Side-chain substitutions in a minibinder against a bacterial heme oxygenase

The target was heme oxygenase (staphylobilin-producing) 2, a bacterial enzyme that degrades heme. The site drew on helices, strands and a long loop, and it mixed aromatic and aliphatic side chains with polar and charged ones.

Target sequence: MFIAMNRFKIKLGCEQEFIDIWKGRDSYLNEVSGFQSFNLLQGATNEEYTLFSSHAVWESRAAFDAWTKSEAFRKAHANAGSRRDIYLGHPQLECFEAVI

The binder had 63 residues in three helices and began as: QSPEEKENLRIFKKVFKLFYRTIERKGIEKAQELMKRIVDFYVRKGKKKLLDMIFLLLVARVN

Predicted complex (target, then binder):
């Protein structure tokens, strides 16, 4: 089991706007080989931002890598909207292999 | 499309091709690190619309 997490620092007061952006995006992931599940996670809020993370579960690292090289991935990037003004800094991709 | 919009689209297509090629050769993590550097470069140049387009590559569903 492989988990890809893309972490976002969202400016205070922009949390619902960020959630709505993700609700409105069609990823086509349910049709991708080896994809298992997706959730958008809301974490802690501090004086500067609220932490969010995408959380995607894959059968294997190989399935995730194949997705990143696919036409479906390319289409998802081509069609994504952007509200750069709601983010602090850059998203951070963190990937995990399940060891237990 | 304005001349600026046409130029921004040309730059974005080159950046997108580089992003995809970097995924093929070095994987998605290295491609995102490269895009962070490119975003930082264009922040200093003040190219707001181009930045919004390139920033998509960092916030798209890399799941």

All structures and outcomes below were predicted by computer, and none was tested in the laboratory. Each design was made from, and compared with, the best so far, called the baseline. Substitutions were always in the binder.

The first design combined E29Y in helix 2 with D52W in helix 3. E29 had formed a salt bridge with target R61, while D52 had formed one with target R84 and a backbone hydrogen bond to S82. The variant was predicted to bind worse. It could not be placed on the target with confidence, but trading two charge pairs for bulky neutral rings was a plausible cause.

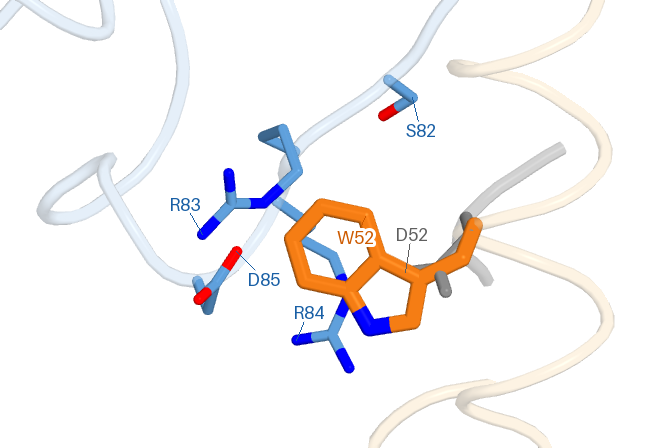
D52W laid onto the earlier pose near target S82, R83, R84 and D85, with the old side chain gray, the new one orange and target residues blue. Throughout, dashed lines are the polar contacts of just the one model drawn; a bond that most other predictions lack is treated as absent in the text.

The second design paired I23L in helix 1 with V59A in helix 3. I23 had rested against target T68, and V59 against target F8, Y87 and P91. The computed strength of binding shrank. No reliable pose emerged; alanine may have left a hydrophobic gap, or leucine's different branching may have fitted poorly.

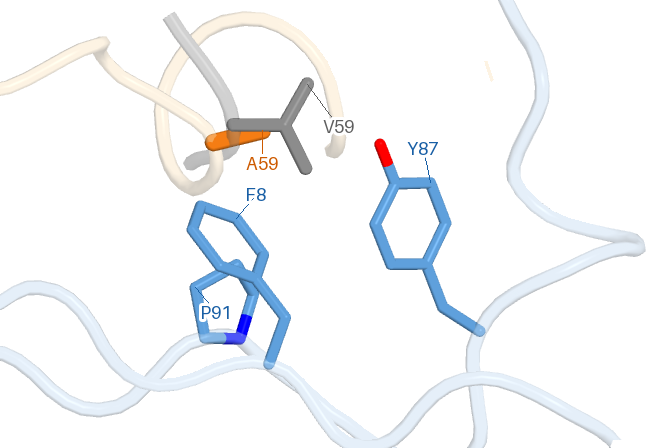
V59A beside target F8, Y87 and P91.

Next came V39N in helix 2 and N63V at the C terminus. V39 had touched target H90, while N63 had touched target L29 and F38 and made a backbone hydrogen bond to W58. The prediction was no gain and no loss, so the baseline stayed. N39 kept the contact with target H90 and added a hydrogen bond, and V63 moved to target W67. These contacts may have offset others that helix 3 lost.

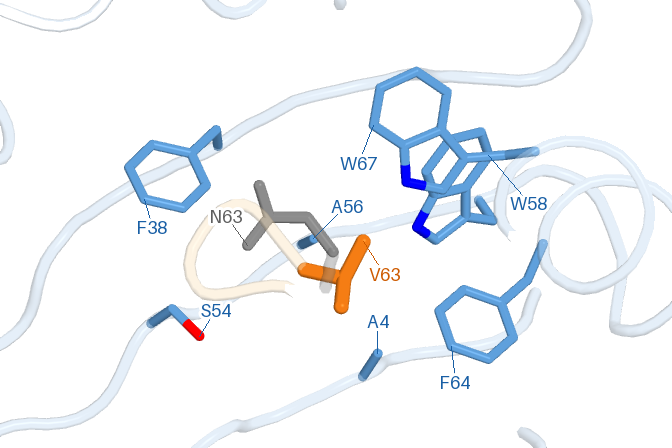
N63V among target residues including F38, W58, F64 and W67.

I28Q changed a helix 2 residue that had nestled against target F64, T68 and L93. Of the two designs, the better predicted binder was the baseline. The variant's placement was uncertain, but a polar amide probably made a poor partner for this largely nonpolar patch.

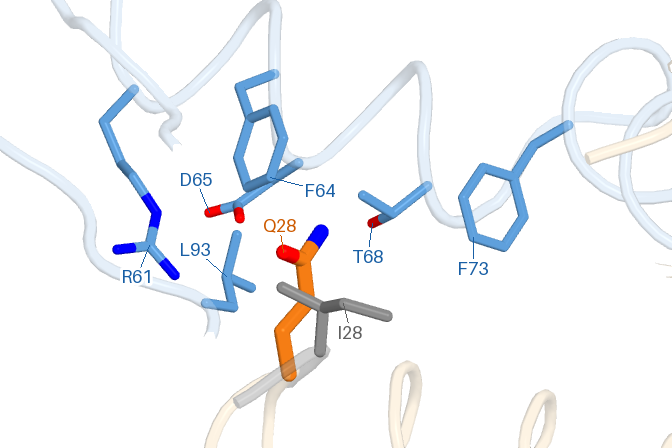
I28Q laid onto the earlier pose near target F64, T68, F73 and L93.

N63H returned to the terminal residue that lay against target L29 and F38. This variant was expected to bind about equally and was not kept. Histidine retained those contacts and the backbone bond to target W58, and also reached target W22 and A56. Broader contact at the chain end apparently counted for little.

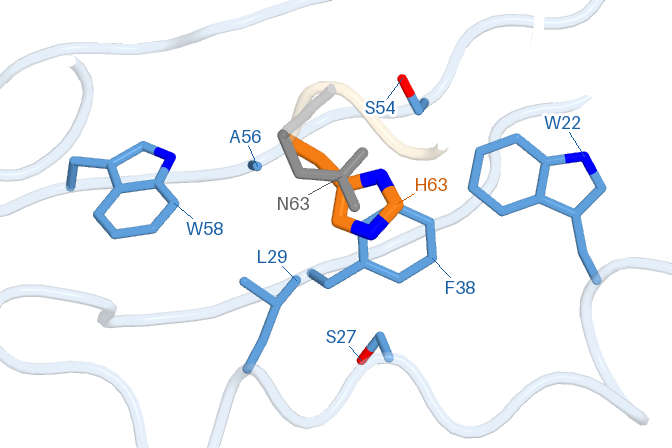
N63H with target W22, L29, F38, A56 and W58.

K36T shortened a helix 2 side chain that had lain along target H90 and hydrogen-bonded to Q92 and the backbone of P91. The modelled strength of binding persisted, and the baseline was retained. Threonine kept only the contact with target H90, suggesting that the lysine's hydrogen bonds added little, as often happens when water competes for the same partners.

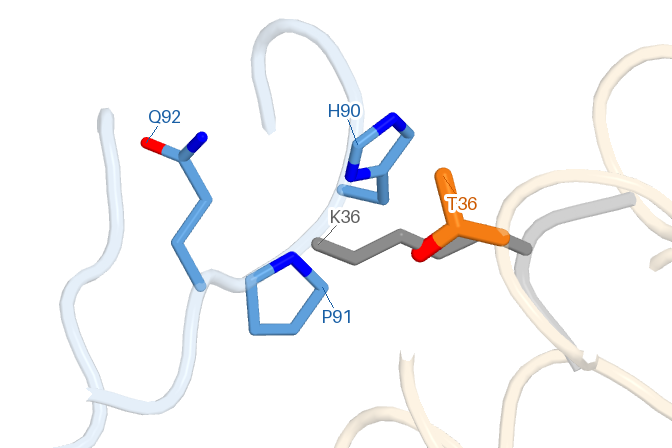
K36T next to target H90, P91 and Q92.

A60W enlarged a residue near the end of helix 3 that had touched only target H77. The variant was a keeper, predicted to bind better, and became the baseline. Tryptophan reached target F64, W67, F73 and L93 as well as H77. Its broad ring probably filled hydrophobic space that alanine had left empty, outweighing the loss of the salt bridge from binder D52.

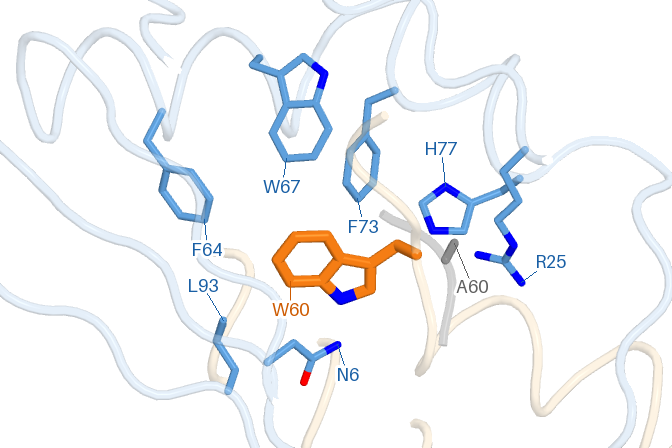
A60W among target F64, W67, F73, H77 and L93.

The eighth design introduced I28E and R61D. Binder I28 had covered target F64, T68 and L93, and binder R61, in helix 3, had leaned on target W22 and R25. The baseline was by far the better predicted binder. The variant had no dependable pose. Burying a charge at position 28 would be costly, consistent with I28Q, although R61D may have shared the blame.

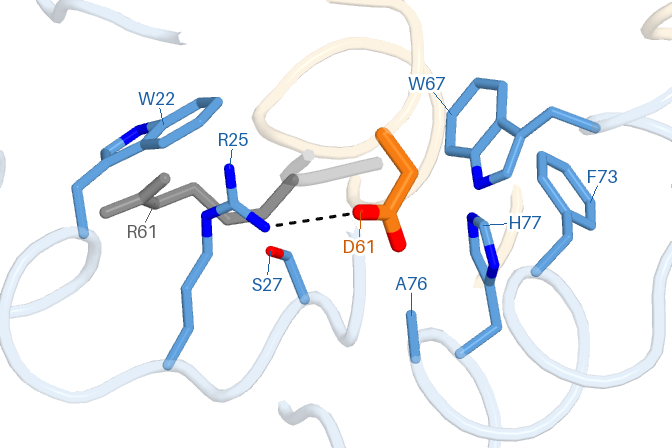
R61D near target W22, R25, W67, F73 and H77.

E29D and L58R were made together. E29 had paired with target R61, while L58, in helix 3, had touched target P91 and made a backbone hydrogen bond to N6. The variant was predicted to bind worse, and its position on the target was unresolved. Aspartate may have been too short for the salt bridge, or arginine ill suited to a nonpolar contact.

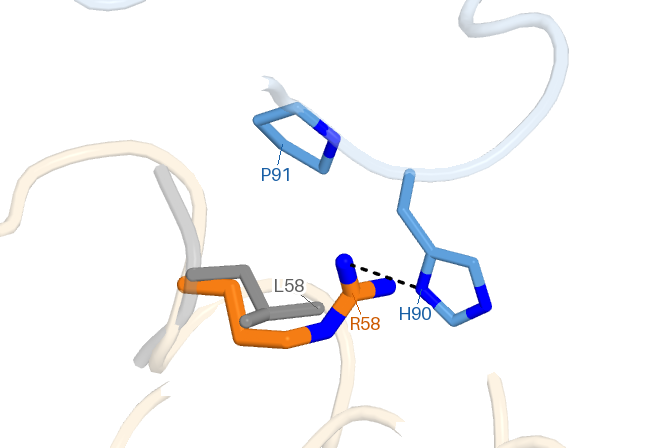
L58R beside target H90 and P91.

F19Y added a hydroxyl to a helix 1 ring that had rested on target F73. Computed binding strength held about steady, and the baseline was unchanged. Tyrosine only grazed target F73 and H77, while binder D52 regained its salt bridge, so small changes may have cancelled.

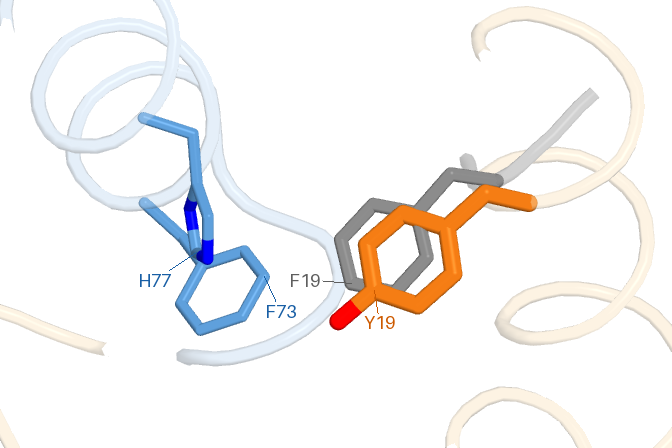
F19Y with target F73 and H77.

R61W and V62W placed two large rings near the C terminus. Binder R61 had contacted target W22 and R25; V62 had contacted target L29, F38 and W67, with a backbone hydrogen bond to S27. The predicted result was neither gain nor loss, and the pair was set aside. W61 lay against target I21 and R25, and W62 against target L29 and W67. The added bulk seemed to rearrange contacts without extending them.

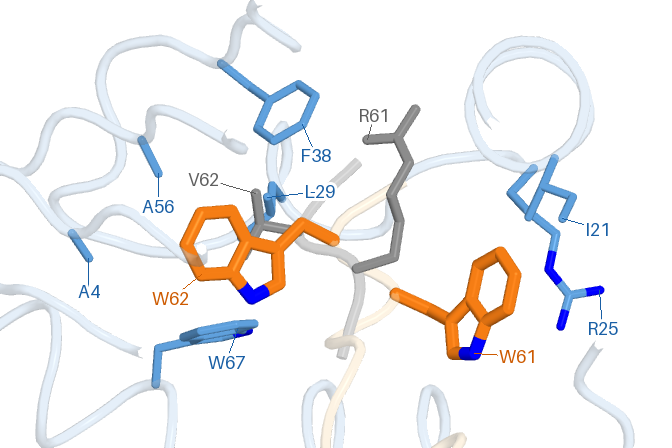
R61W and V62W near target I21, R25, L29, F38 and W67.

F55R and L56A altered neighbours in helix 3. F55 had packed against target R84, Y87 and P91, and L56 against target H77 and A80. Between baseline and variant, the predicted advantage in binding lay with the baseline. R55 formed a salt bridge with target D85, and A56 scarcely reached leucine's former partners. The new charge pair apparently could not repay the lost packing.

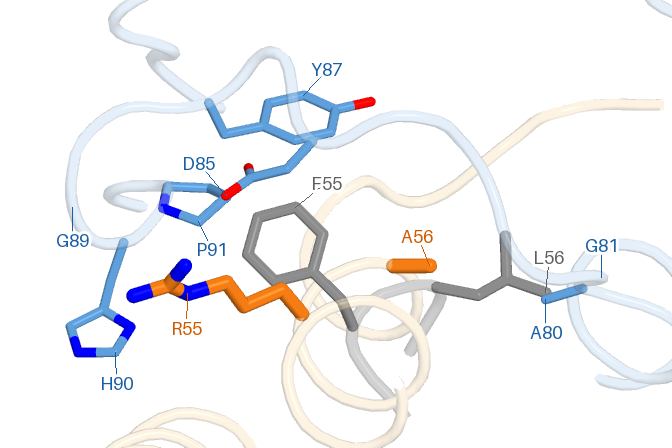
F55R and L56A with target A80, D85, Y87 and P91.

The thirteenth design carried L51A and L57K, also in helix 3. L51 had touched target R84, and L57 target H77. This was a keeper, predicted to bind far better, and it became the baseline. A51 only brushed target R84, and K57 had no lasting target contact, but the binder shifted its pose. Binder D40 now packed against target H90, and binder D52 recovered its salt bridge with target R84. Removing the leucines may have favored the new seating, though the contacts did not explain so large a gain and neither substitution was tested alone.

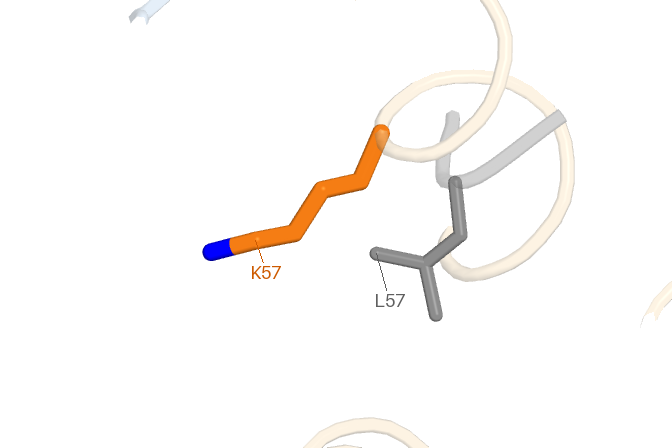
L57K with the old binder laid onto the new pose and no target residue close enough to draw.

D40A and R61M followed. In the shifted pose, D40 in helix 2 had hydrogen-bonded to target H90, and binder R61 to the backbone of target F73, R74 and A76. The modelled strength of binding fell sharply. A40 made no steady contact, and M61 met only target H77, through packing and a backbone hydrogen bond. Losing the polar side chains at two separate anchoring points was the likely cause, in unknown proportions.

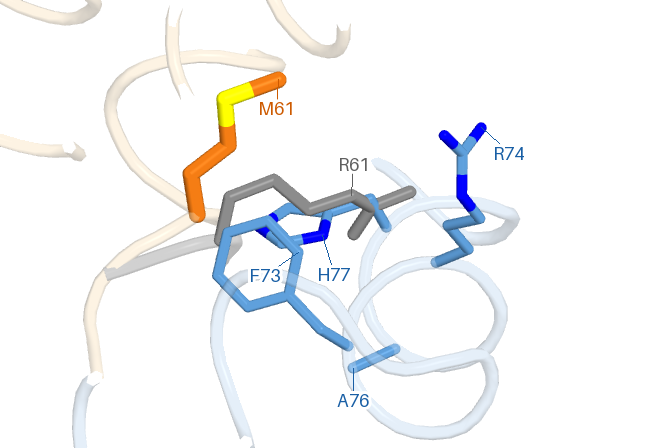
R61M near target F73, R74, A76 and H77.

F16E was then combined with F19Y in helix 1. F16 had made no persistent target contact, and F19 had lain against target F73. The variant was predicted to bind better and was kept as the baseline. E16 also stayed clear of the target, Y19 remained on target F73, and binder K36 gained a backbone hydrogen bond to target H90. The contacts offered no clear explanation. Glutamate may have suited an exposed position, since F19Y alone had been neutral, but that comparison predated the pose shift.

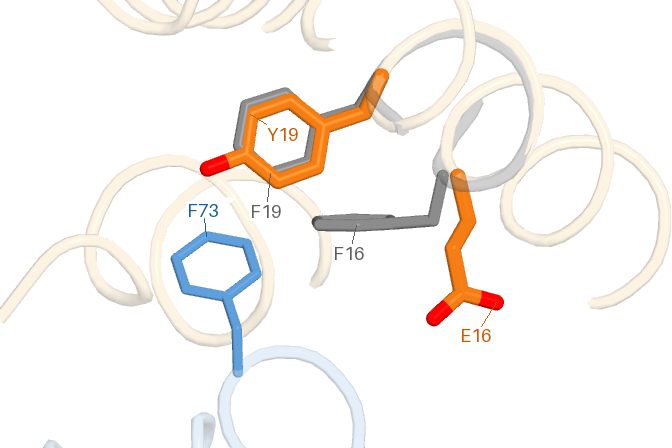
F16E and F19Y with target F73.

Y20G in helix 1 was paired with R61F. Y20 had rested on target R74, while binder R61 had touched target F73 and A78 and hydrogen-bonded to the backbone of R74. Of the two designs, the baseline was the better computed binder. G20 lost steady contact with the target, and F61 settled against target H77. Phenylalanine could not replace arginine's side-chain hydrogen bonding, and glycine both removed packing and may have loosened the helix, so either could have contributed.

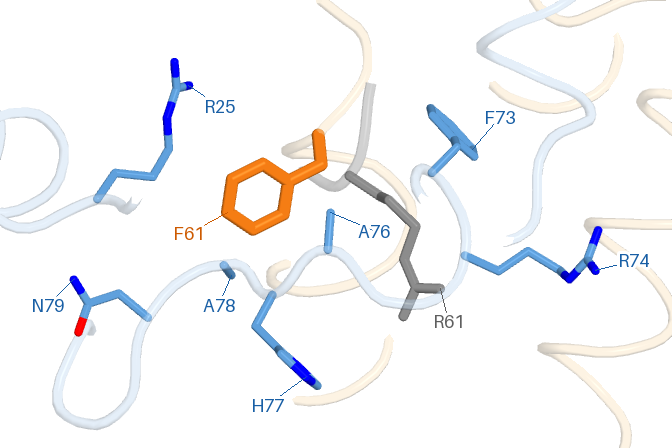
R61F among target residues including F73, R74, H77 and A78.

The best design overall carried F16E, F19Y, L51A, L57K and A60W. It had a confidently modelled interface and was predicted to bind far better than the start.

Final sequence: QSPEEKENLRIFKKVEKLYYRTIERKGIEKAQELMKRIVDFYVRKGKKKLADMIFLKLVWRVN

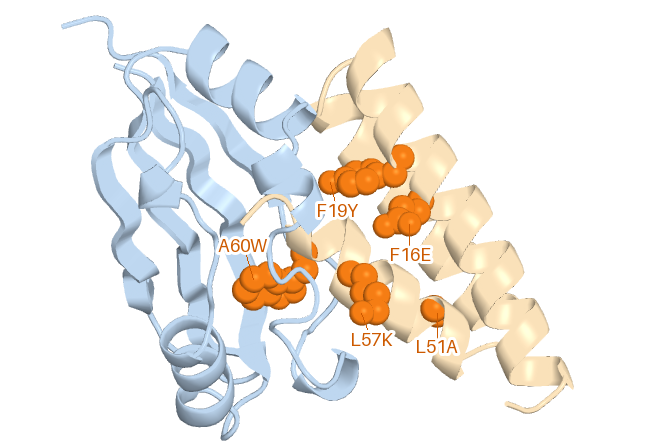
The whole final complex, with the target pale blue, the binder pale orange and side chains that differ from the start as orange spheres.

Against this target, the predictions favored hydrophobic anchors bordered by polar contacts. The clearest preferences were for nonpolar isoleucine at binder position 28, facing target F64, T68 and L93, and a large aromatic ring at 60. In the final pose W60 had changed partners, lying against target F8, I21, W22, R25, A80 and Y87 and hydrogen-bonding to Y87. Paired substitutions suggested, less directly, keeping aromatic or aliphatic side chains at binder positions 20, 23, 55, 56 and 59. They also supported acidic residues at 29, 40 and 52, facing target R61, H90 and R84 respectively, and, in the shifted pose, arginine at binder position 61 to bond with the target backbone.

The predictions disfavored polar or charged residues at binder position 28, trading the packing of 55 and 56 for a salt bridge, and removing the polar groups at 40 and 61 together. They were indifferent to the changes tried at 36, 39, 62 and 63. At 16, 51 and 57, which ended with little or no target contact, they favored designs with small or charged side chains in place of large hydrophobic ones.